# A nanobody against 6-carboxy-5,6,7,8-tetrahydropterin synthase

Target, from Phycisphaerae: MRLQRDVMPFQIASVRKFCAAHALKLYDGSMEPVHGHNWRVQVRVSADKLDAIGVVMDFHELEHLIDQLVVPWHNRHLNECPPFTTELNPTAENVAFHIGRSLKLPSGVTLLSVEVWETDENSALFEL

Starting nanobody: EVQLVESGGGLVQAGGSLRLSCVASGITVSEHDLAWYRQPPGNERDWVATIFDENTFYADSVKGRFTVSRDNAKNTLYLQMNSLEPEDTATYYCWDHDSKIWGQGTLVTVSS

The site on the synthase comprises strand residues Cys19 to Ala21 and His35 to Asn38, loop residues Pro33, Val34 and His74 to His77, and helical Glu80. Numbering is sequential along each chain, rather than by an antibody scheme.

All structures and binding outcomes here are computed, not measured. Each round makes swaps in the parent sequence, the best design so far.

## CDR2 and CDR3 at the target's strands and loops

Round 1. Does Asn55Ser + Tyr58Trp strengthen, weaken or preserve binding?

Prediction: It strengthens it, by this estimate. In CDR2, serine keeps asparagine's packing against target Cys19 and its hydrogen bond to Asn75, while either ring at 58 only grazes target Glu80. These contacts do not explain the gain. Both swaps enter the parent sequence.

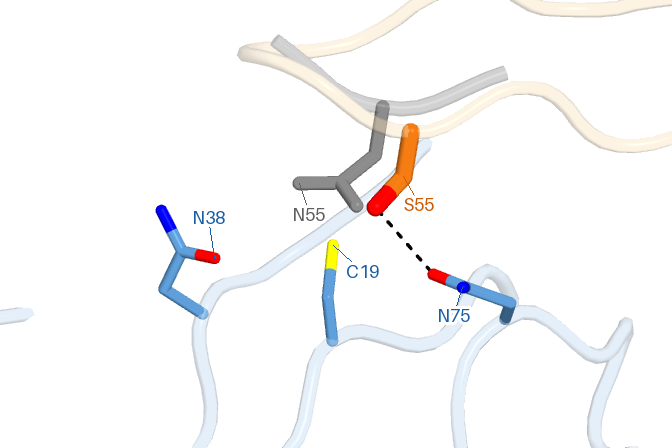
Asn55Ser, with the old side chain gray, the new one orange, and target Cys19, Asn38 and Asn75 blue. Throughout, dashed lines are the polar contacts of just the one model drawn; the discussion ignores those that don't recur across predictions.

Round 2. Does Phe52Leu + His97Ser make the binder stick better?

Prediction: No, modelled binding worsens. Phe52 in CDR2 lies against target Cys19, Gly36, His37 and Asn38, and His97 in CDR3 against target His35. The variant cannot be placed reliably, so lost ring packing is only a plausible cause.

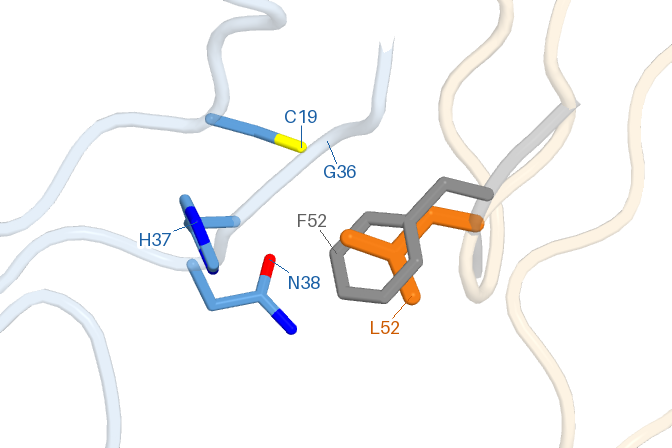
Phe52Leu beside target Cys19, Gly36, His37 and Asn38.

Round 3. How does Trp95Phe + His97Gln affect the favourability of binding?

Prediction: It goes down. These CDR3 positions still touch target Pro33 and His35, respectively. Perhaps the smaller ring covers proline less well, or flexible glutamine is a poorer partner for histidine.

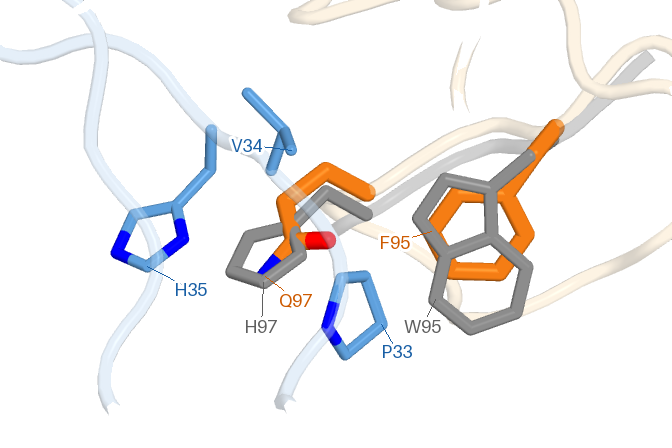
Trp95Phe + His97Gln beside target Pro33, Val34 and His35.

Round 4. Does Ser55Phe + Trp95Arg weaken or strengthen the association?

Prediction: It weakens it greatly. No dependable pose emerges. Phenylalanine cannot make serine's side-chain hydrogen bond to target Asn75, and arginine brings charge where tryptophan meets the target's nonpolar Pro33. Either could hurt.

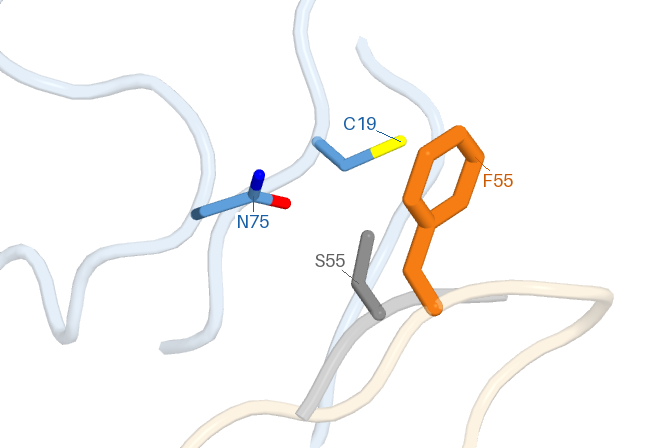
Ser55Phe near target Cys19 and Asn75.

Round 5. If we make Ser55Asn + His97Ser, do we lose affinity?

Prediction: Yes, computed affinity falls sharply. The new contacts are uncertain. Asn55 already fits against target Cys19 and Asn75 in the starting design, so suspicion falls on removing the ring that meets target His35.

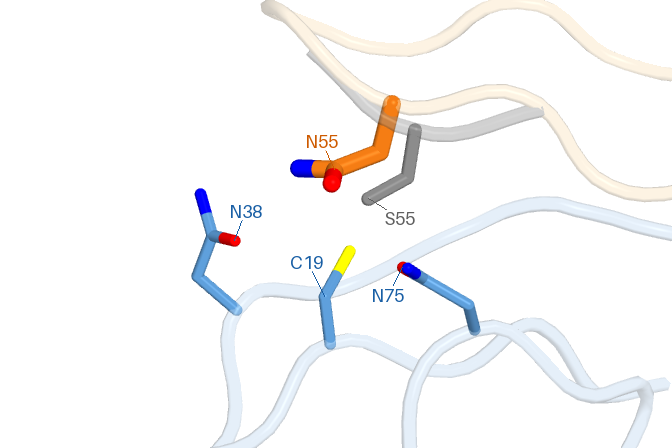
Ser55Asn near target Cys19, Asn38 and Asn75.

## CDR1 and CDR2 around target Gly36

Round 6. Does Asp33Val + Phe52His strengthen, weaken or preserve binding?

Prediction: It weakens it severely, by this estimate. Valine's side chain cannot replace the hydrogen bond from CDR1's Asp33 to the target's Gly36 backbone, and histidine makes the ring at 52 more polar. Without a trustworthy pose, both explanations remain inferences.

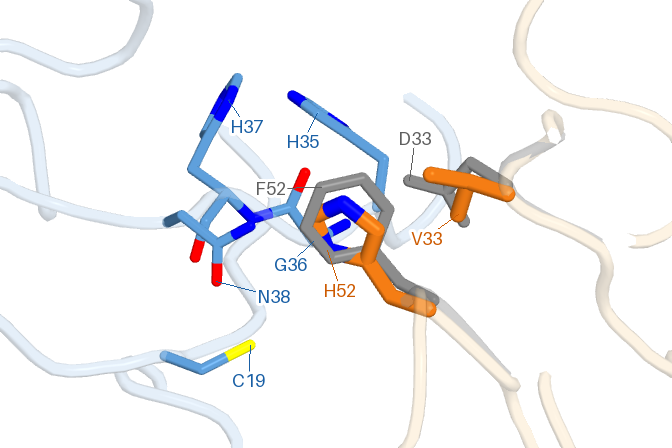
Asp33Val + Phe52His laid onto the parent's pose, with target Cys19 and His35 to Asn38.

Round 7. Does Phe52Tyr + Ser55Phe help the binder stick?

Prediction: No, expected binding is much worse. The variant's placement is unclear. Both parent residues touch target Cys19, so an added hydroxyl and a bulky new ring may crowd that patch.

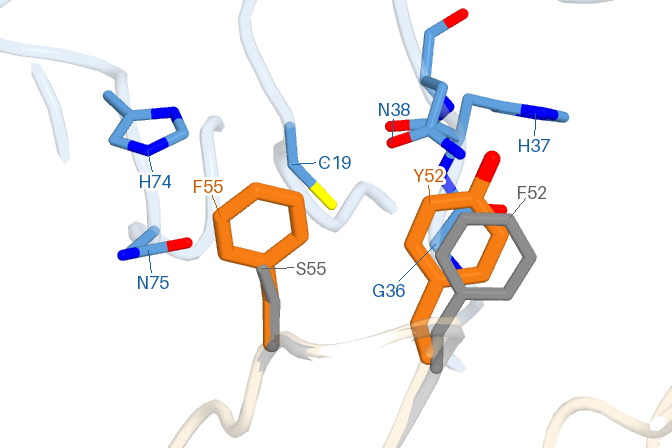
Phe52Tyr + Ser55Phe laid onto the parent's pose, near target Cys19, His37 and Asn75.

Round 8. What does Phe52Ser + Thr56Asn do to the favourability of binding?

Prediction: It drops steeply. The complex has no reliable arrangement. Binder Thr56 only brushes target Asn75, so losing phenylalanine's broad contact with the strands seems the likelier cause.

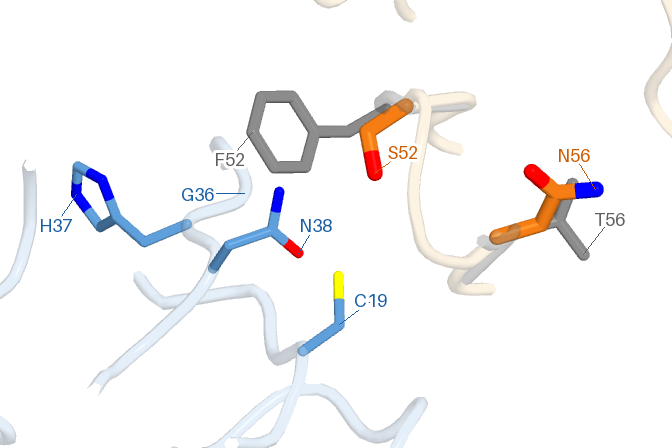
Phe52Ser + Thr56Asn laid onto the parent's pose, with target Cys19 and Gly36 to Asn38.

Round 9. Does Phe52Tyr + Ser55Ala weaken or strengthen the association?

Prediction: It weakens it. The pose is uncertain, but alanine lacks the hydroxyl that bonds to target Asn75. The loss is milder than in round 7, suggesting that, alongside Tyr52, position 55 tolerates a small side chain better than a bulky ring.

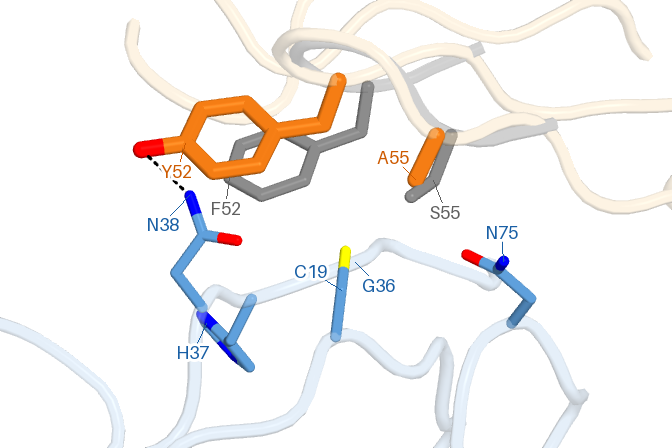
Phe52Tyr + Ser55Ala near target Cys19, His37 and Asn75.

Round 10. Does Phe52Asn + Trp95Phe cost us affinity?

Prediction: Yes, modelled affinity falls a long way. No convincing pose results. Both side chains shrink, probably giving up packing around target Gly36 and Pro33.

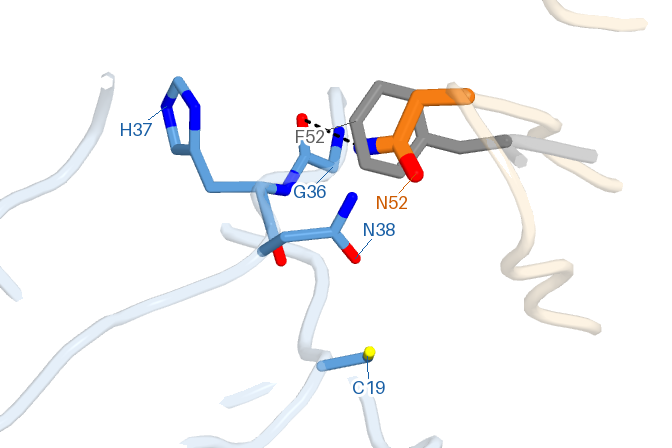
Phe52Asn beside target Cys19 and Gly36 to Asn38.

## From the strands to target Asn75 and Glu80

Round 11. Does Ser55Lys + Ala59Asp strengthen, weaken or preserve binding?

Prediction: It weakens it greatly, by this estimate. The new geometry is unresolved. Lysine may be too long for serine's place by target Cys19 and Asn75, while aspartate could repel target Glu80, which alanine only skims.

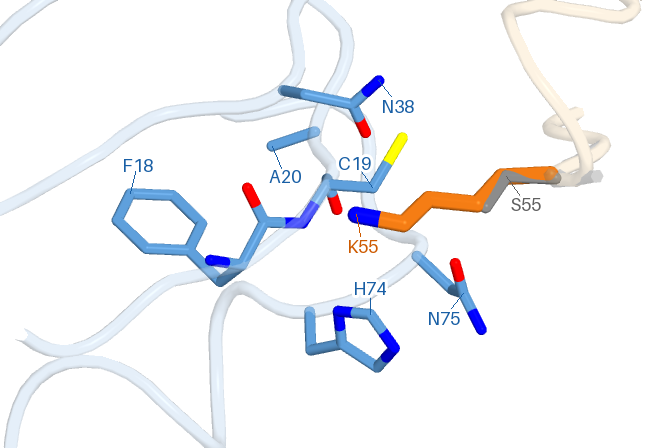
Ser55Lys laid onto the parent's pose, near target Cys19, His74 and Asn75.

Round 12. Does Asp33Glu + Trp58His make the binder stick better?

Prediction: Yes, computed binding improves greatly. Glu33 keeps the packing against target His35 and the hydrogen bond to the Gly36 backbone. His58, like tryptophan, hardly reaches target Glu80. Elsewhere, binder Phe57 gains contact with target Gly36, and framework Asp60 gains a salt bridge to target Arg76 and packing against Glu80.

The longer acid or the smaller ring may let the binder settle more closely, but neither can be credited alone. Both join the parent sequence.

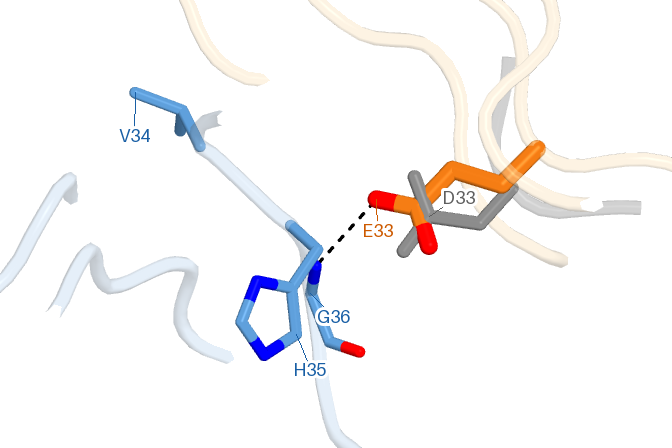
Asp33Glu beside target Val34, His35 and Gly36.

Round 13. How does Phe52Asn + Thr56Gly affect the favourability of binding?

Prediction: It goes far down. The binder cannot be positioned with confidence. Asparagine removes the ring covering target Cys19, Gly36 and His37, and glycine may loosen CDR2.

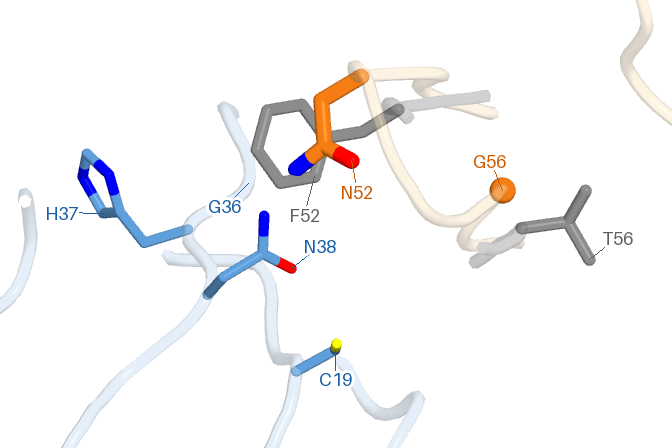
Phe52Asn + Thr56Gly with target Cys19 and Gly36 to Asn38.

Round 14. Does Phe52Gln + Thr56Lys weaken or strengthen the association?

Prediction: It weakens it sharply. Again the pose is doubtful. Glutamine is longer than asparagine but probably still a poor substitute for a flat, nonpolar face on the strands. Lysine's effect near target Asn75 cannot be separated out.

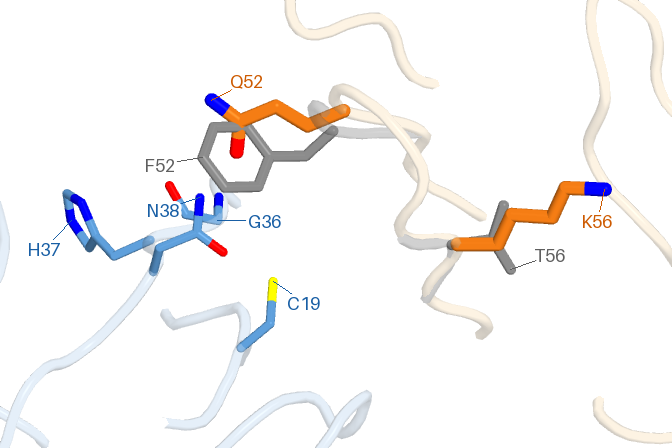
Phe52Gln + Thr56Lys laid onto the parent's pose, with target Cys19 and Gly36 to Asn38.

Round 15. If we make Ser55Gly + Phe57Leu, do we lose affinity?

Prediction: Yes, expected affinity falls heavily. Glycine loses serine's hold on target Cys19 and Asn75. Leu57 still meets target Cys19 to Ala21 and Asn75, but no longer Gly36 or Arg76.

Binder Asp53 also loses its hydrogen bond to target Asn38, and binder Asp60 its packing and backbone hydrogen bond with target Glu80. New contacts, from binder Trp47 to target Ala21 and binder Lys63 to the target's Asn75 backbone, suggest a shifted fit that fails to compensate.

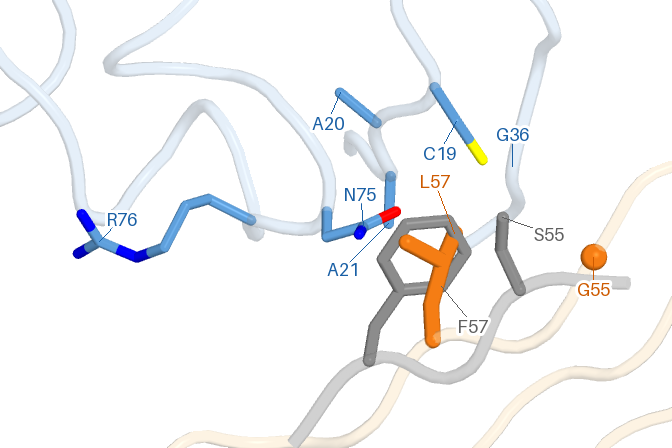
Ser55Gly + Phe57Leu with target Cys19 to Ala21, Gly36, Asn75 and Arg76.

Round 16. Does Asp53Tyr + Ser55Asn strengthen, weaken or preserve binding?

Prediction: It strengthens it, by this estimate. In CDR2, Tyr53 trades aspartate's hydrogen bond to target Asn38 for a glancing touch, while Asn55 retains the packing against target Cys19 and the bond to Asn75. The contacts leave the gain unexplained. Both swaps are kept.

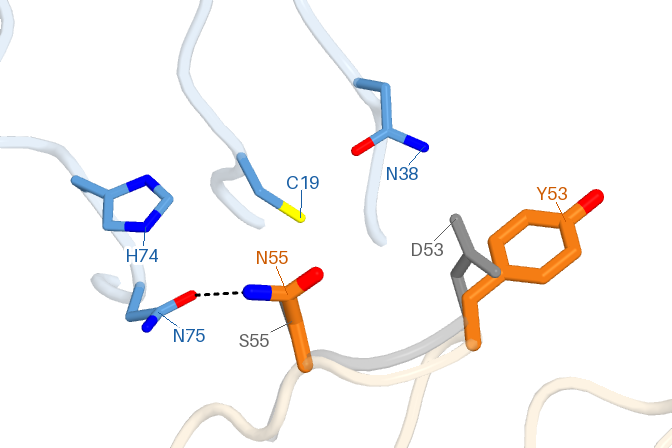
Asp53Tyr + Ser55Asn with target Cys19, Asn38, His74 and Asn75.

## The whole interface

The best design comes from round 16. It carries Asp33Glu + Asp53Tyr + Tyr58His relative to the start, and is predicted to bind far better, with a confidently modelled interface.

Final nanobody: EVQLVESGGGLVQAGGSLRLSCVASGITVSEHELAWYRQPPGNERDWVATIFYENTFHADSVKGRFTVSRDNAKNTLYLQMNSLEPEDTATYYCWDHDSKIWGQGTLVTVSS

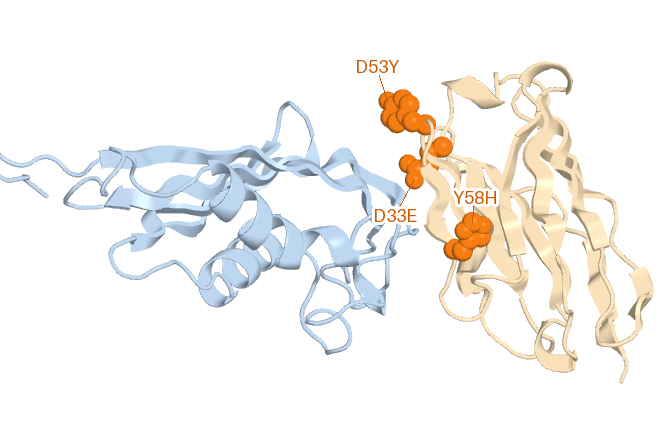
The final complex, with the target pale blue, the binder pale orange, and side chains that differ from the start as orange spheres.

The predictions favour a binder with aromatic packing: Phe52 over target Cys19, Gly36 and His37; Phe57 over target Cys19 to Ala21; Trp95 on target Pro33; and His97 on target His35. They also favour a compact hydrogen-bonding residue at 55, serine or asparagine, facing target Asn75, and an acid at 33 reaching the target's Gly36 backbone. Glu33 is supported together with His58, and Tyr53 together with Asn55.

In the framework, Tyr37 bonds to the target's Val34 backbone, Trp47 rests on target Val34 and His77, and Asp60 pairs with target Arg76. Alternatives there are untested.

The predictions argue against replacing Phe52, shrinking or removing the other three packing rings, and putting phenylalanine, lysine, alanine or glycine at 55. Because every round changes two residues, each single-position preference remains an inference.